A nanobody against a MoaD/ThiS family protein, edit by edit

The starting design is a nanobody (VHH) modelled with its CDR2 and CDR3 loops against a MoaD/ThiS family protein from Halieaceae, possibly one domain of it. Structures and outcomes here are computed, not measured, with each effect judged by comparing predicted interfaces.

Target: MASVVFASDMRQHTGGCGQTRVNATGYRAALRELSEAFPQLSDAVFEKYSIAIDGVIILSPLLETFEPDSELVFIPRIAGG

Starting design: DVQLVESGGGLVHPGGSLRLSCAASGRTSSILAMGWFRQAPGKDREFVAAILLFNAYAYYADSVQGRFTISRDNDKNSVYLQMNSLKPEDTAVYYCAAAEKVYNPENESKYDYWGRGTQVTVSS

In silico complex, binder last:
Amino acid sequence: MASVVFASDMRQHTGGCGQTRVNATGYRAALRELSEAFPQLSDAVFEKYSIAIDGVIILSPLLETFEPDSELVFIPRIAGG
Amino acid sequence: DVQLVESGGGLVHPGGSLRLSCAASGRTSSILAMGWFRQAPGKDREFVAAILLFNAYAYYADSVQGRFTISRDNDKNSVYLQMNSLKPEDTAVYYCAAAEKVYNPENESKYDYWGRGTQVTVSS
Repeated sequence: MASVVFASDMRQHTGGCGQTRVNATGYRAALRELSEAFPQLSDAVFEKYSIAIDGVIILSPLLETFEPDSELVFIPRIAGG
Repeated sequence: DVQLVESGGGLVHPGGSLRLSCAASGRTSSILAMGWFRQAPGKDREFVAAILLFNAYAYYADSVQGRFTISRDNDKNSVYLQMNSLKPEDTAVYYCAAAEKVYNPENESKYDYWGRGTQVTVSS
């Protein structure tokens, strides 16, 4: 399962959980899994963040895919790009 | 390569404060994150705090949240750890680390460069 590391201020929407795992290997599917597990993580919340996938910052991740053992790290959105 | 040099450690009473510094030199333009780890005698090294250099976004271990503040000075290629309300449990060698990619900040195996450490002792 891929690991997901939340940004610190996302923890207000996850009941304080800082990390979780998803079965998805695509970004859109991962967001759906996260919203199902944490109903307060809405599309509006996710839009405030970019993501690093296996260490690489992805500014527009919607169609990104990754490996079953990948790591996703949410970070505040970076201007530009 | 990148070299990291920590400073600012010392002996302090419980409730006191210290500020650690870590100066980076060498090929520092490739570094995206810097952080602090600590190791008490007989224990595994543990995550303390990390900062993303491009936007100053910070991560903290639960045990130090609200007491420690990490900051950066990109002009000096340095990061700082302000440690307030120190407890005996904070006694450890503190290591600076730097990474060229943005991984889970708590995963020490993902940091590419390490300092030699600076001793912090909190004792009555």

Numbering is sequential along each chain, with no antibody scheme. The binder's CDR2 covers the target's Ile57, Ile75, Pro76 and Ile78 and reaches Ala7 to Asp9. CDR3 lies across the target's Val5, Glu71 and the stretch from Ala52 to Ile57, while framework Asp62 forms a salt bridge with target Arg11. Each round edits the binder and is compared with the working design, the best so far.

Round 1 is Phe54Ile, at a CDR2 ring that rests on the target's Ile57, Ile75 and Ile78. Predicted affinity is about the same, so Phe54 stays. Isoleucine reaches only Ile78, while binder Tyr103 gains contact with target Glu71. The ring's broad coverage appears dispensable.

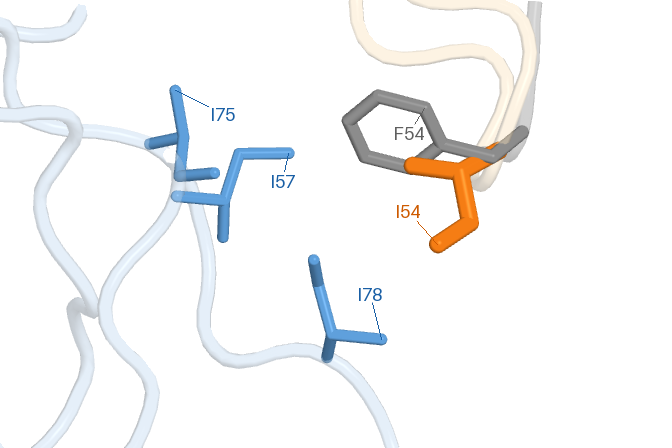
Phe54Ile beside Ile57, Ile75 and Ile78, with the old side chain gray, the new one orange and target residues blue. Each close-up shows one of several predicted models, with close polar atoms joined by dashes; the text goes by what most predictions agree on, which may be fewer bonds.

Round 2, Tyr103Phe, takes the hydroxyl off a CDR3 residue lying against target Asp54 and Gly55. The variant comes out behind in the prediction and is dropped. It has no reliable placement on the target, which suggests that the hydroxyl matters beside this polar loop.

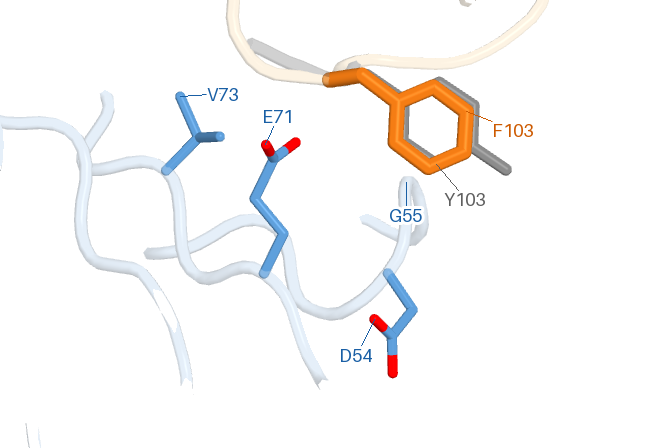
Tyr103Phe with target Asp54, Gly55, Glu71 and Val73.

Round 3 tries Glu100Ser in CDR3, where the glutamate has no stable contact with the target. The edit is predicted to be tolerated but is not adopted. Serine makes no lasting contact either, so the charge here probably matters little.

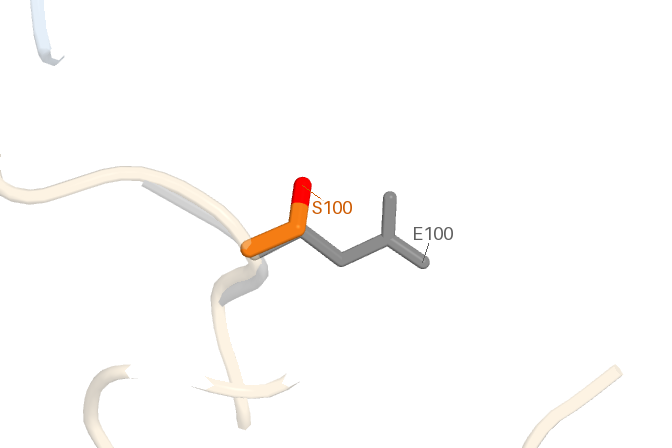
Glu100Ser, with no target residue near enough to draw.

Round 4 is Tyr57Leu. This CDR2 tyrosine sits against target Ala7 and Pro76 and hydrogen-bonds to the Ser8 and Asp9 backbone and the Asp9 side chain. The predicted effect is strongly negative, and tyrosine stays. No dependable complex emerges, perhaps because leucine puts a bulky, nonpolar group beside exposed polar atoms.

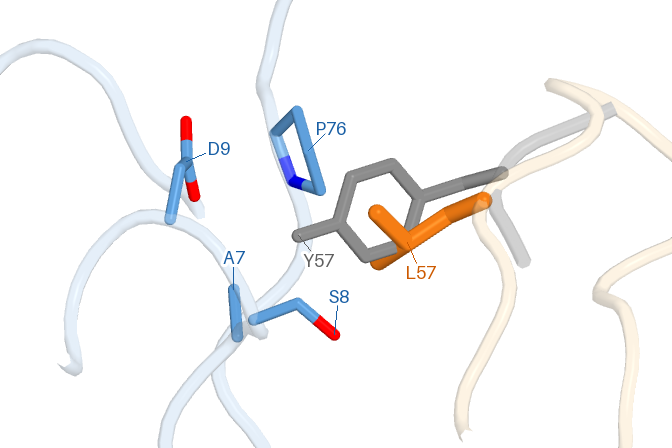
Tyr57Leu with target Ala7, Ser8, Asp9 and Pro76.

In round 5, Ser29Phe enlarges a CDR1 residue that does not consistently touch the target. The prediction comes out level, leaving the working design unchanged. The new ring also finds no partner, apparently sitting too far away.

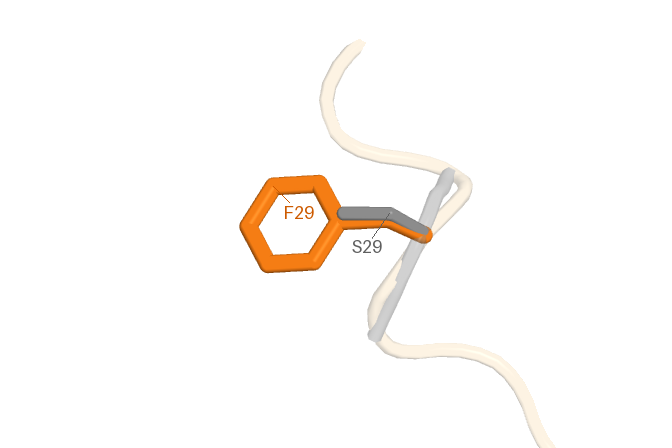
Ser29Phe, with no target residue in drawing range.

Round 6, Leu52Ala, shortens a CDR2 side chain that leans on target Ile75. Predicted affinity is much lower, and the edit is discarded. The binder's position becomes uncertain. A methyl group probably cannot span the gap that leucine fills.

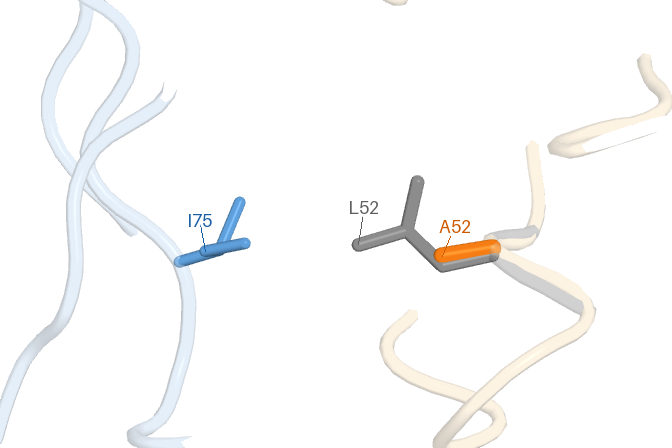
Leu52Ala overlaid on the working design's pose, beside target Ile75.

Round 7 tests Phe54Arg, at the ring covering target Ile57, Ile75 and Ile78. This is a poorer predicted binder, so Phe54 remains. The model cannot settle on a pose, plausibly because a long, charged side chain suits this hydrophobic patch badly, especially with the target's own Arg77 in the same loop as Ile78.

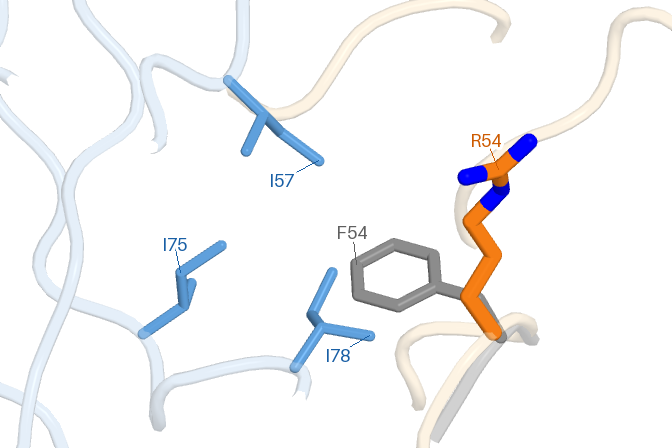
Phe54Arg with target Ile57, Ile75 and Ile78.

Round 8, Tyr57Ser, replaces the tyrosine that touches target Ala7 and Pro76 and bonds to Ser8 and Asp9. The predicted effect is neutral, and the edit is not kept. Serine touches only Pro76, and binder Phe54 loses target Ile78. However, binder Asn55 now hydrogen-bonds to the Pro76 backbone, the binder's Ala58 backbone bonds to Ser8, and binder Tyr59 meets target Val73. A small residue may let its neighbors move in and compensate, as leucine perhaps could not.

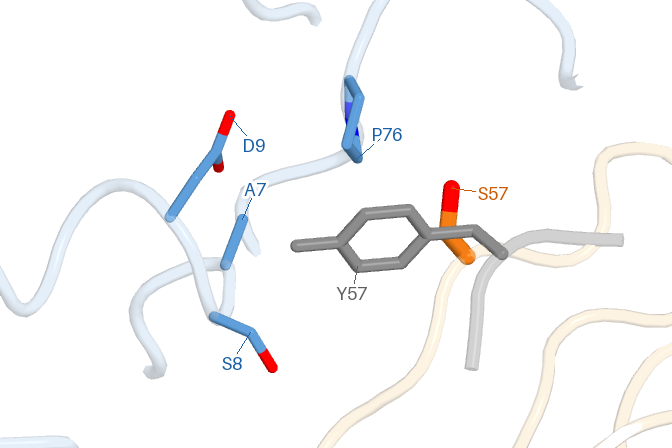
Tyr57Ser with target Ala7, Ser8, Asp9 and Pro76.

Round 9 is Val102Thr in CDR3. The valine nestles against target Ala52 and Ile57, and its backbone hydrogen-bonds to that of Gly55. The edit is predicted to be very damaging and is set aside. No clear binding arrangement remains. Threonine has nearly valine's shape, so the likely cost is burying a hydroxyl among nonpolar groups.

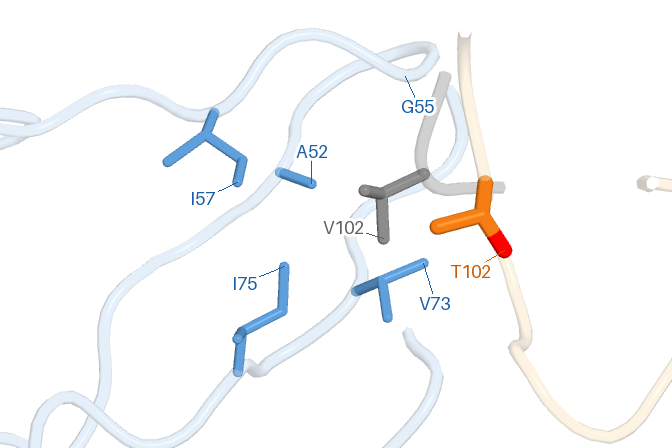
Val102Thr with target Ala52, Gly55, Ile57, Val73 and Ile75.

Round 10, Asn104Asp, alters a CDR3 residue that lies on target Val5 and hydrogen-bonds through its backbone to Glu71. The variant falls far behind in the prediction, so asparagine stays. Its placement is unreliable, possibly because the new negative charge repels Glu71.

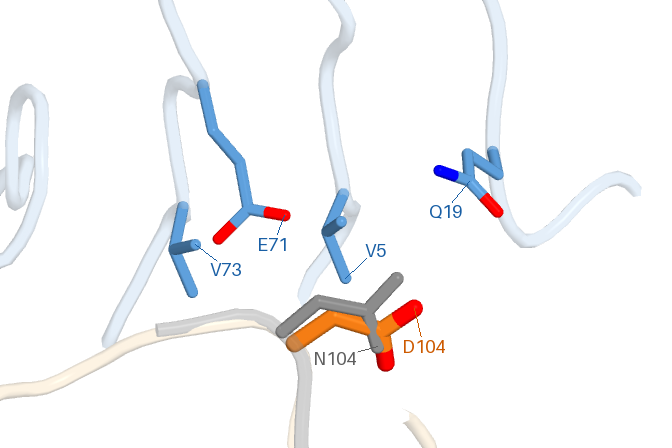
Asn104Asp with target Val5, Gln19, Glu71 and Val73.

In round 11, Phe54Thr replaces the ring over target Ile57, Ile75 and Ile78. Predicted affinity hardly moves, and the working design stands. Threonine holds no lasting contact, but binder Asn55 bonds to the target's Pro76 backbone and binder Tyr103 reaches target Glu71. These gains may offset the lost packing, and a small, neutral residue seems easier to accommodate than arginine.

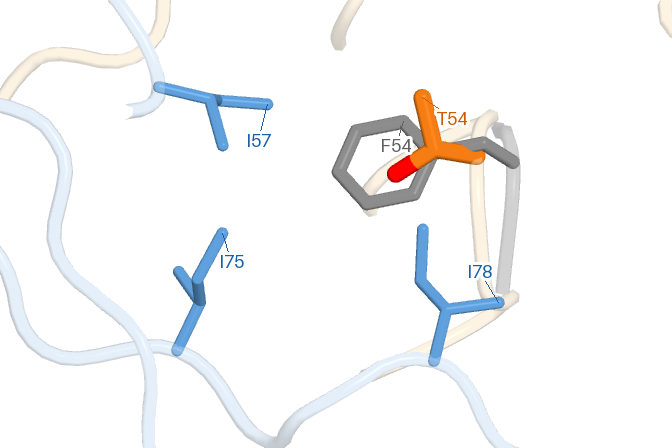
Phe54Thr with target Ile57, Ile75 and Ile78.

Round 12 tries Tyr57Gln, at the tyrosine spanning target Ala7, Ser8, Asp9 and Pro76. The predicted effect is negative, and the edit is dropped. The pose is poorly defined, so polarity alone seems insufficient. Like leucine, glutamine may be unable to mimic tyrosine yet too large to allow the adjustment seen with serine.

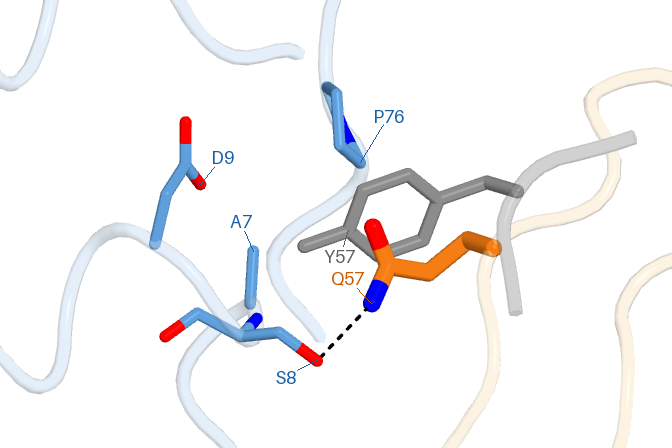
Tyr57Gln with target Ala7, Ser8, Asp9 and Pro76.

Round 13 is Asn104Thr, at the residue touching target Val5 and Glu71. The result is a far poorer predicted binder and is not carried forward. Again the model finds no trustworthy pose. Threonine is neutral, so repulsion cannot explain both losses here. Asparagine's particular amide and shape may be needed to hold the loop.

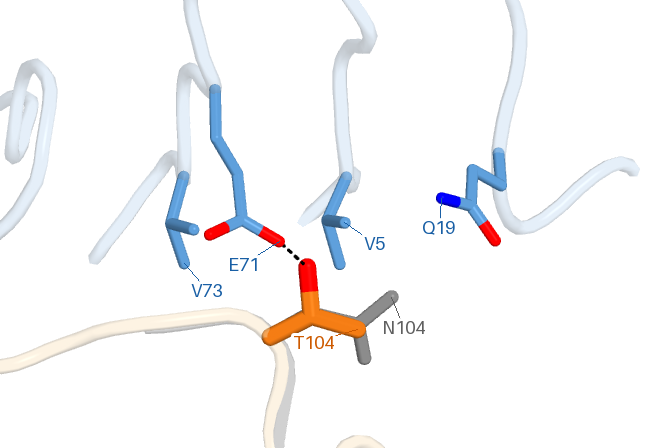
Asn104Thr with target Val5, Gln19, Glu71 and Val73.

Round 14, Pro105Phe, changes a CDR3 proline that only grazes target Val5. Predicted affinity is much higher, and this variant becomes the working design. Phe105 itself has no stable target contact. Instead, binder Tyr103 hydrogen-bonds to the target's Asp54 backbone and reaches Glu71, and binder Asn55 bonds to the target's Pro76 backbone. Binder Phe54 meanwhile loses Ile75 and Ile78. Removing proline's backbone constraint may let CDR3 settle better, though the contacts do not establish why the gain is so large.

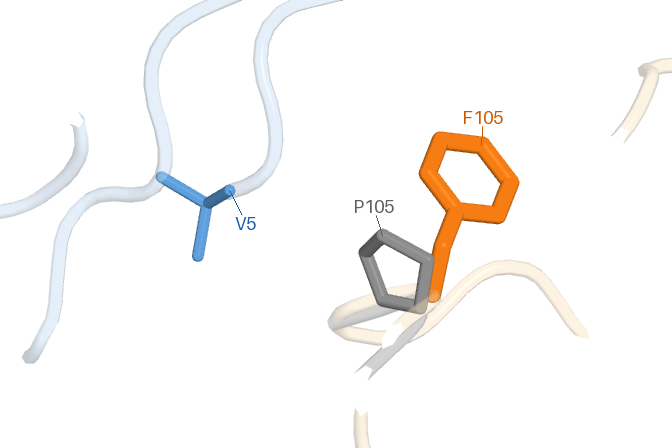
Pro105Phe beside target Val5.

Round 15 makes Leu52Phe, enlarging the side chain on target Ile75. The edit is predicted to be severely damaging, so leucine remains. The complex can no longer be placed with confidence. Together with the alanine result, this suggests a snug space where size matters as much as hydrophobicity.

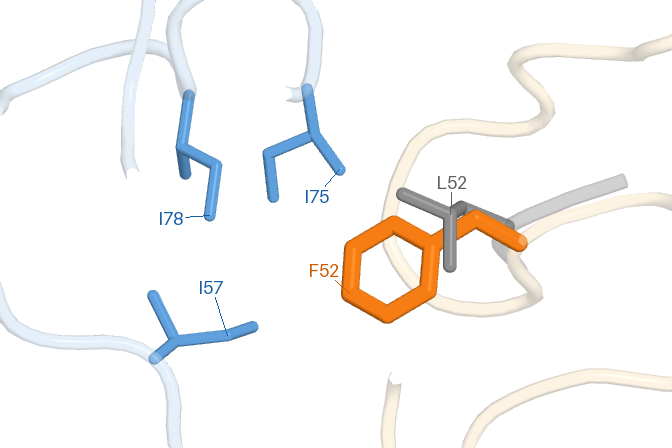
Leu52Phe with target Ile57, Ile75 and Ile78.

Round 16 repeats Phe54Ile, now with Phe105 present and the Phe54 ring touching only target Ile57. The variant comes out ahead in the prediction and becomes the working design. Ile54 contacts target Ile78, and binder Tyr57 gains Ile75, restoring both contacts lost in round 14. That may explain why a previously neutral edit now helps: the ring had less left to give up.

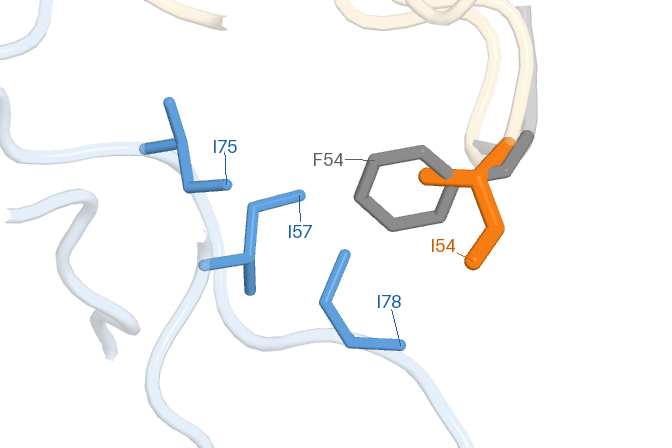
Phe54Ile in the Phe105 background, with target Ile57, Ile75 and Ile78.

Round 17 is Tyr103Leu. The tyrosine now lies against target Asp54, Gly55 and Glu71 and hydrogen-bonds to the Asp54 backbone. Predicted affinity is far lower, and tyrosine stays. No convincing pose is found. Leucine lacks both the hydroxyl and the flat ring, and the milder loss with phenylalanine, though in an earlier background, suggests that both contribute.

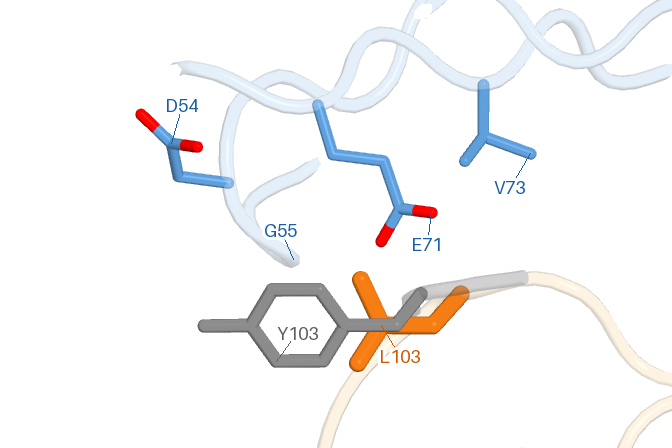
Tyr103Leu with target Asp54, Gly55, Glu71 and Val73.

The best design overall carries Pro105Phe and Phe54Ile. It is a far better predicted binder than the start, with a confidently modelled interface.

Final design: DVQLVESGGGLVHPGGSLRLSCAASGRTSSILAMGWFRQAPGKDREFVAAILLINAYAYYADSVQGRFTISRDNDKNSVYLQMNSLKPEDTAVYYCAAAEKVYNFENESKYDYWGRGTQVTVSS

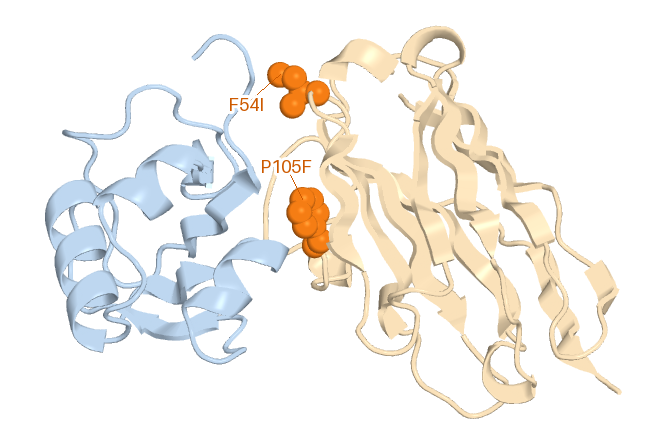
The final complex, with the target pale blue, the binder pale orange and the side chains that differ from the start as orange spheres.

Against this target, the predictions favor closely fitted hydrophobic side chains at the center: binder Leu52 on target Ile75, and binder Val102 on target Ala52 and Ile57. Around them they favor binder Tyr103 beside target Asp54 and Glu71, and binder Asn104 over target Val5. Binder position 57, facing target Ala7, Ser8 and Pro76, takes tyrosine, with serine tolerated in the starting background. Phenylalanine is preferred to proline at binder position 105, and with it in place, isoleucine at 54 suits target Ile78. The salt bridge from binder Asp62 to target Arg11 persists but is untested, while the edits at binder positions 29 and 100 make little difference.

The predictions argue against shrinking or enlarging Leu52, making position 102 polar, placing arginine at 54, using leucine or glutamine at 57, stripping Tyr103 of its hydroxyl or ring, and swapping Asn104 even for a residue of similar size.